Nanobody substitutions at the surface of a Rhodanobacteraceae c-type cytochrome

Target cytochrome: MRFFLTAVFLLATPSFAMAAPATKPARLGLCAACHGETGAAQIPGAPNLAGQKRDYLREALRQYKDGRRKIPVMQAAIGPVSEADLDELATWYSEQTPVKATP

Starting nanobody: QVQLQESGGGLVQPGGSLRLSCTASESLSRFLFMGWYRQISGKERELVARIFNDGPLSDYSDSVKGRFTITRDNTKNTVYLQMNSLKRGDTAVYYCNALDIGGRGAYEIWGQGTQVTVSS

Predicted structure:
């Protein structure tokens, strides 16, 4: 009688962590009050931001913060916002679907 | 038309405290921010403190950090400026300010100002 040792190989299946849903930036509500959460403007005179180029949005925000863009409302709104939070906001809006013009 | 009513100004000795109040004629949820500017005699109006509707975000000028605290009471439509460790250089007219976004467009609203005098 020969005993066959059956080695059970436990296949460790890789746990595919589901990608977490994209996290809204912490300061999104500040911007969304005028520009919308997805970058569809909520008030007259505020431009749509949805789908604008990230590097353009980043530079525009820096220009408000350092006074090269002189729009008092925007300078006041973003004054206390960190560079890291501004970068997250620029990325967020750049990834939104552009708004189609409505006649 | 939205109005801002300031109160709490007065005469105080150096090292003393005052609390300014600003009551809006509308819900504070209408404003992106409310805050305080001051005009020191012979100078341009300057930011003192601002509180945003977005959580506890606040903005202070360097000259008042650690001495002044801005707070909000939404149930009273009122913003407060607690001013501690007052200095002679804090003597100014203090103006309440808000950015109204509840109508058409975004525009600033100003109170009429309240005098704060720090003198021994």
């Amino acid at each position: 009688m020969r005993f066959f040792l059956t080695a059970v190989f436990l296949l460790a299946t890789p746990s595919f962590a589901m990608a977490a849903p994209a996290t809204k930036p912490a300061r999104l509500g500040l911007c969304a009050a005028c520009h919308g959460e997805t970058g569809a403007a909520q008030i007259p005179g505020a431009p749509n931001l949805a789908g604008q180029k990230r590097d353009y949005l980043r530079e525009a925000l820096r220009q408000y913060k350092d006074g090269r863009r002189k729009i008092p409302v925007m300078q006041a709104a973003i004054g206390p916002v960190s560079e890291a939070d501004l970068d997250e906001l620029a990325t967020w809006y750049s990834e939104q679907t552009p708004v189609k013009a409505t006649p | 038309q939205v109005q801002l009513q300031e109160s709490g100004g007065g005469l105080v000795q150096p090292g003393g405290s005052l609390r300014l109040s600003c009551t809006a004629s509308e819900s504070l949820s209408r404003f992106l921010f409310m805050g305080w500017y001051r005009q020191i005699s012979g100078k341009e109006r300057e930011l003192v403190a601002r509180i945003f509707n977005d959580g506890p975000l606040s903005d202070y000028s360097d000259s008042v950090k650690g001495r002044f605290t801005i707070t909000r009471d939404n149930t009273k439509n009122t913003v407060y400026l607690q001013m501690n460790s007052l200095k002679r250089g804090d003597t100014a007219v203090y103006y309440c300010n808000a950015l109204d976004i509840g109508g058409r467009g975004a525009y600033e609203i100003w109170g009429q100002g309240t005098q704060v005098t720090v003198s021994s």

The site was largely nonpolar. The target's helices supplied Gly29, Leu30, Ala33, Cys34, Pro72, Val73, Ala76 and Ala77, and its loops added Ile43, Pro44, Pro80, Val81 and the positively charged Arg27. Residues are numbered sequentially along each chain, without an antibody scheme. All structures and binding effects here were computed, not measured.

1. D54M, in CDR2, was predicted to be harmless. The binder's Asp54 had formed a salt bridge with target Arg27 and rested against Leu30, whereas methionine lay against Gly29. The binder repositioned, trading contacts elsewhere, which may have offset the lost charge pair. The starting design remained the running best.

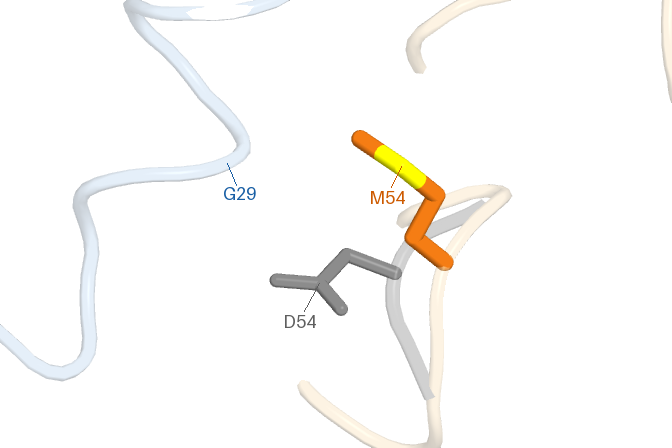
D54M near target Gly29, with the old binder laid onto the new pose; close-ups show old side chains gray, new ones orange and target residues blue. Each close-up shows one of several predicted models, with close polar atoms joined by dashes; the discussion ignores those that don't recur across predictions.

2. Together, F33L in CDR1 and L57T and S58T in CDR2 ranked lower. Leucine kept Phe33's contact with target Ala76. Thr57 stayed against Arg27 and Pro80 and added a hydrogen bond to Arg27, while position 58 still only grazed Pro80. These contacts did not explain the decline.

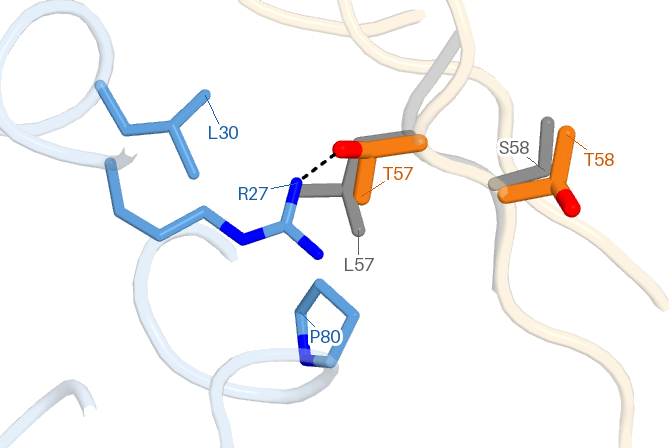
L57T and S58T with target Arg27, Leu30 and Pro80.

3. D59W was predicted to be damaging. The binder's Asp59, in CDR2, had sat against target Pro80, but with tryptophan the complex could not be modelled reliably. The indole may have been too bulky there.

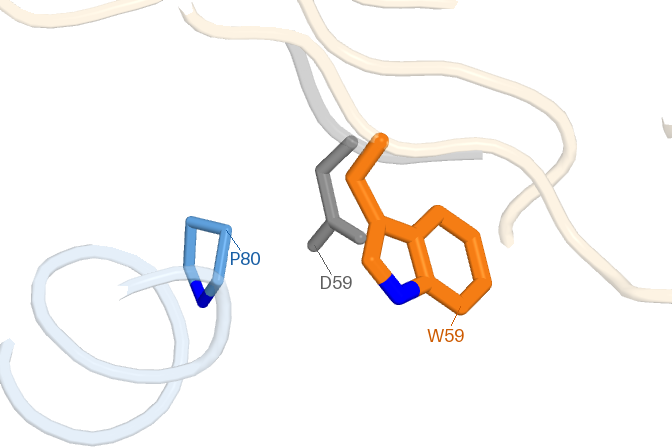
D59W beside target Pro80.

4. D59V was predicted to be tolerated, leaving the running best unchanged. Valine preserved the contact with target Pro80, although the binder's Arg50 lost its packing against Ala76. Position 59 apparently needed no charge at this stage, provided the side chain was compact.

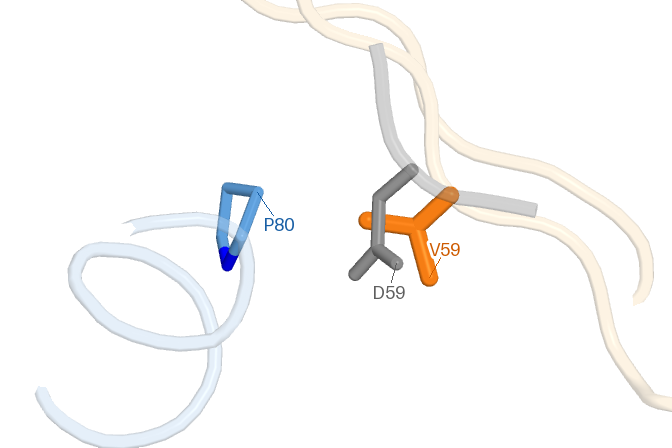
D59V beside target Pro80.

5. The combination F33V, D54L and D59L ranked far lower. It replaced the binder residues that met target Ala76, Arg27, Leu30 and Pro80, and no dependable binding arrangement emerged. Losing an aromatic ring and both carboxylates may have been too much at once, but no single substitution could be blamed.

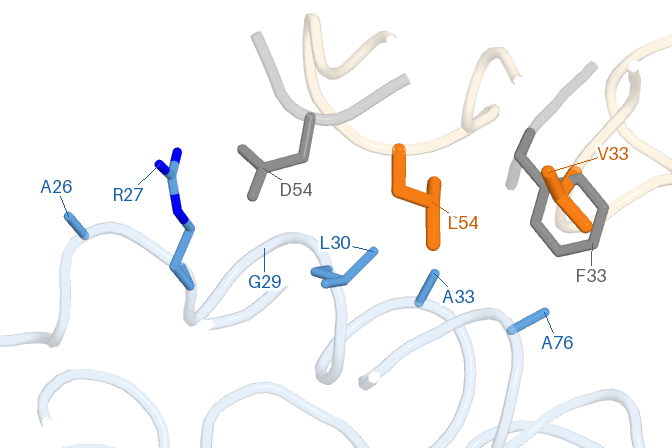
D54L and F33V with target residues including Arg27, Leu30 and Ala76.

6. R50W, in CDR2, was predicted to be very harmful. The binder's Arg50 had lain against target Ala76, and tryptophan left the binder's placement uncertain. A rigid ring system probably could not stand in for arginine's flexible chain and polar tip.

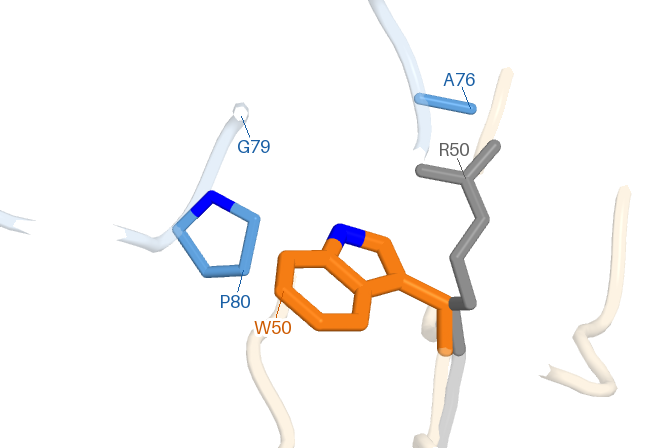
R50W near target Ala76, Gly79 and Pro80, with the variant laid onto the earlier pose.

7. L57W left the ranking essentially unchanged and was not kept. Leu57 had touched target Arg27 and Pro80; tryptophan met Ala26 and Arg27. As the binder resettled, its framework Leu47 reached Pro80 and its Arg50 hydrogen-bonded to the backbone of Ala76 and Ala77, while its Phe52 left Ala77 and Pro80. Gains and losses seemed to balance.

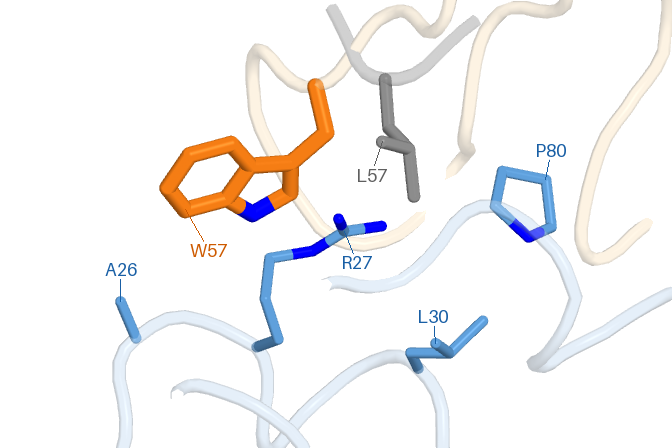
L57W with target Ala26, Arg27, Leu30 and Pro80.

8. L32T, in CDR1, was predicted to be harmful. Leu32 had packed against target Leu30, whereas threonine met target Ala33. The binder moved, and its Phe33 slid from Ala76 to Leu30. A shorter, more polar residue probably covered this hydrophobic patch less well.

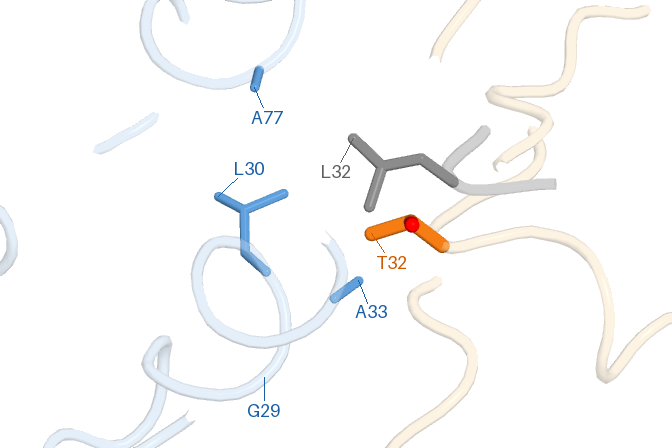
L32T with target Gly29, Leu30, Ala33 and Ala77.

9. A design carrying L32R, D54I and the CDR3 substitution G105F ranked much lower. The original residues had engaged target Leu30 and Arg27, with Gly105 just brushing Ile43 and Pro44. The variant had no trustworthy position on the target. Placing a charge on the Leu30 patch was one plausible cause, though it was not isolated.

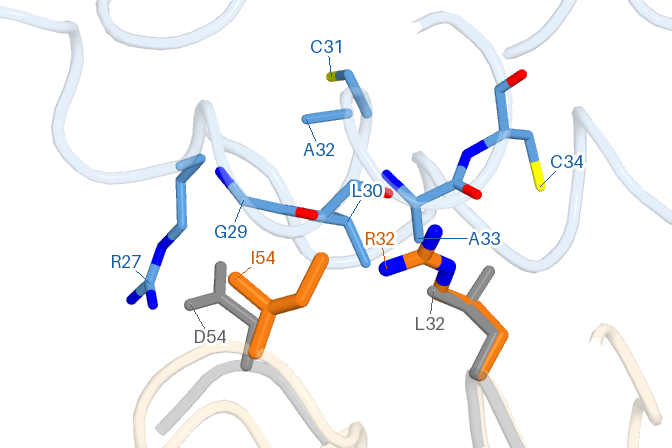
D54I and L32R near target Arg27, Leu30 and Ala33, with the variant laid onto the earlier pose.

10. D54Y was predicted to be advantageous and became the running best. Tyrosine gave up the salt bridge to target Arg27 but spread across Gly29, Leu30 and Ala33. Glycine and alanine leave a helix face open to a flat ring, and this broader coverage may explain why tyrosine gained where methionine had not.

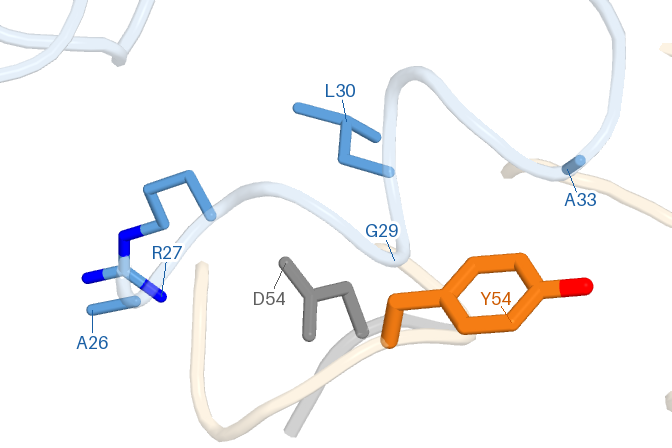
D54Y with target Arg27, Gly29, Leu30 and Ala33.

11. On the Tyr54 background, L32A ranked lower. Alanine lost leucine's contact with target Leu30 and scarcely reached Ala33. The binder shifted and its Phe33 took up Leu30, without making good the loss. As with threonine, the likely problem was too little hydrophobic bulk at position 32.

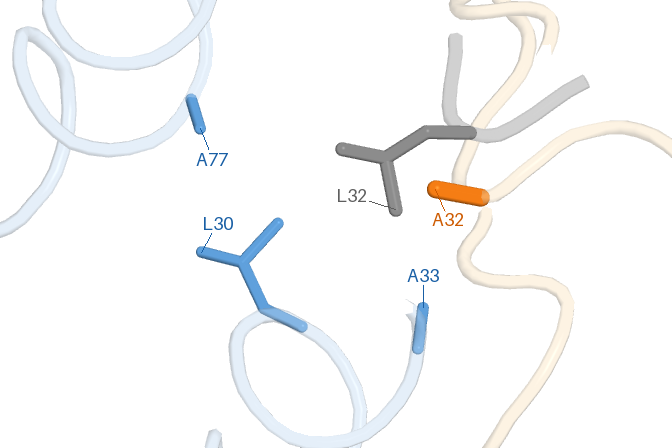
L32A with target Leu30, Ala33 and Ala77.

12. F33Y, Y54N and G105L together were predicted to be severely damaging. In the reoriented binder, Tyr33 only skimmed target Ala76 and Ala77, and Asn54 kept a faint touch on Gly29 in place of tyrosine's broad contact. Leu105 grazed Gly45 instead of Ile43 and Pro44. Weaker packing at both aromatic positions probably contributed.

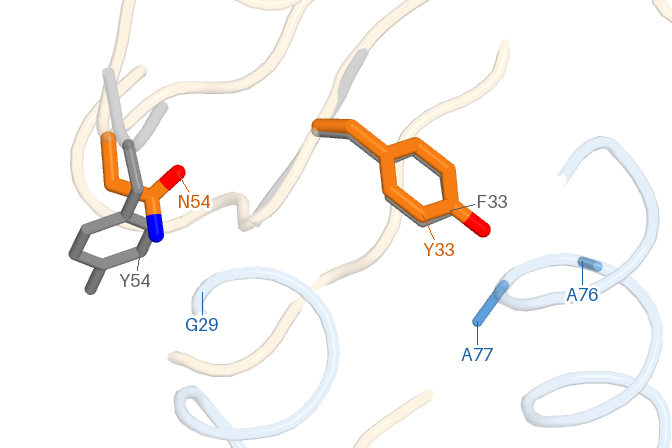
Y54N and F33Y near target Gly29, Ala76 and Ala77, with the old binder laid onto the new pose.

13. Combining L57V with the CDR3 substitutions L99S and I101F ranked far lower, and gave no credible complex. Leu57 had met target Arg27 and Pro80, Leu99 had covered Val73, and Ile101 had lightly touched Ala33, Cys34 and Ile43. Serine may have left Val73 uncovered, or phenylalanine may have crowded its neighbours.

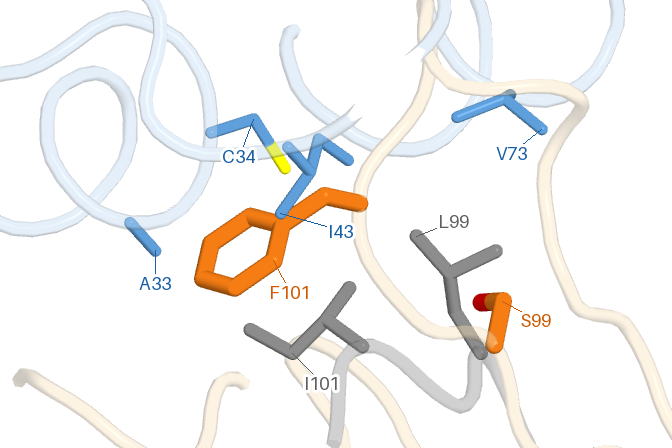
I101F and L99S near target Ala33, Cys34, Ile43 and Val73, with the variant laid onto the earlier pose.

14. R50L, I101V and G105N were jointly predicted to be very harmful, and the binder's position was unresolved. Arg50 had contacted target Ala76, while Ile101 and Gly105 had made only glancing contacts around Ile43. The result for R50W made the loss of arginine a reasonable suspect, although the CDR3 changes could not be cleared.

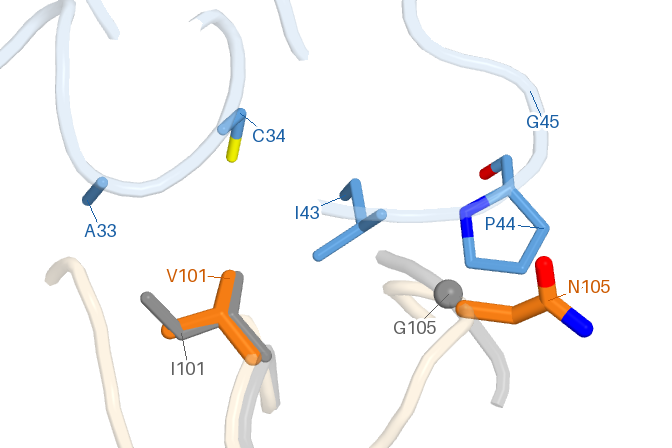
I101V and G105N near target Cys34, Ile43 and Pro44, with the variant laid onto the earlier pose.

15. F52E in CDR2, with R104S and E108L in CDR3, was predicted to be helpful, and all three entered the running best. Phe52 had packed against target Leu30, Ala77 and Pro80; glutamate instead formed a salt bridge with Arg27. Ser104 lost arginine's slight contact with Pro44. Where Glu108 had merely brushed Pro72, leucine nestled against Pro72, Val73 and Ala76. The binder moved, bringing its Leu32 onto target Ala33 and its Phe33 onto Leu30 and Ala77, and drawing Tyr54 away. The new charge pair and the better nonpolar match were both plausible contributors.

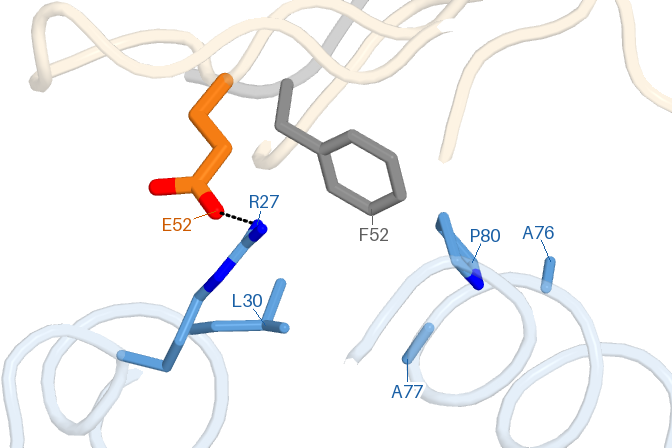
F52E with target Arg27, Leu30, Ala76, Ala77 and Pro80.

16. N53R and Y54D in CDR2, with G103R in CDR3, ranked higher again and were carried forward. Positions 53 and 54 had no consistent target contact before or after, and Arg103 gained only a light touch on target Pro44. Elsewhere, the binder's Ile101 settled against Cys34. The substituted residues' own contacts did not explain the gain.

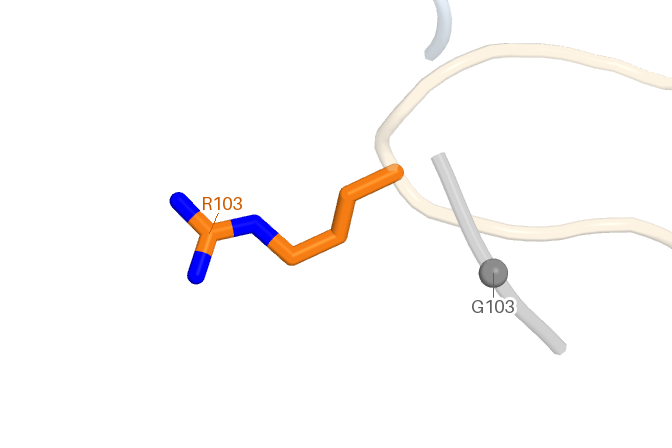
G103R, with the old binder laid onto the new pose and no target residue close enough to be drawn.

Design 16 was the best overall, ranking far above the start with a confidently predicted interface. It carried F52E, N53R, G103R, R104S and E108L, with position 54 back to aspartate.

Final nanobody: QVQLQESGGGLVQPGGSLRLSCTASESLSRFLFMGWYRQISGKERELVARIERDGPLSDYSDSVKGRFTITRDNTKNTVYLQMNSLKRGDTAVYYCNALDIGRSGAYLIWGQGTQVTVSS

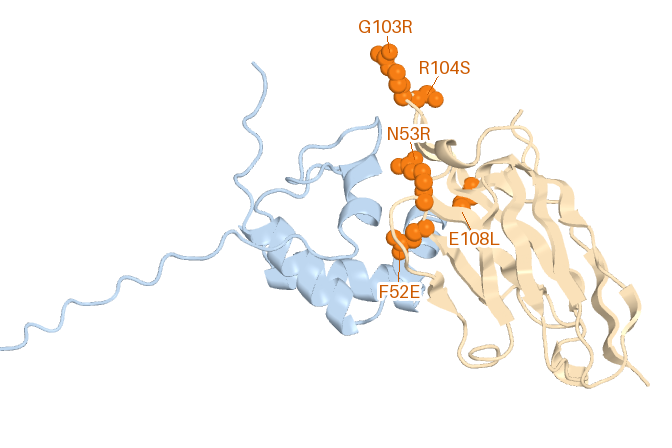
The whole final complex, with the target pale blue, the binder pale orange and side chains that differ from the start as orange spheres.

The predictions favored hydrophobic coverage of the target's helices. The binder's Leu32 covered target Leu30 and Ala33, and its Phe33 spanned Leu30, Ala76 and Ala77. In CDR3, Leu99 met Val73, Ile101 met Cys34, and Leu108 lay across Pro72, Val73 and Ala76, while framework Leu47 met Pro80.

They also favored acidic partners for target Arg27, supplied by the binder's Glu52 and Asp59. The binder's Arg50 was worth keeping despite lying near that like charge: it packed against Leu30 and Pro80 and hydrogen-bonded to the backbone of Ala76 and Ala77. An aromatic ring at binder position 54 appeared useful only while it could reach the helix around Gly29.

The clearest things to avoid in these models were a small residue at binder position 32 and tryptophan at 50 or 59. Every design that changed Phe33 or Leu99 also ranked lower, but always alongside other substitutions, so the case for keeping those two is less direct.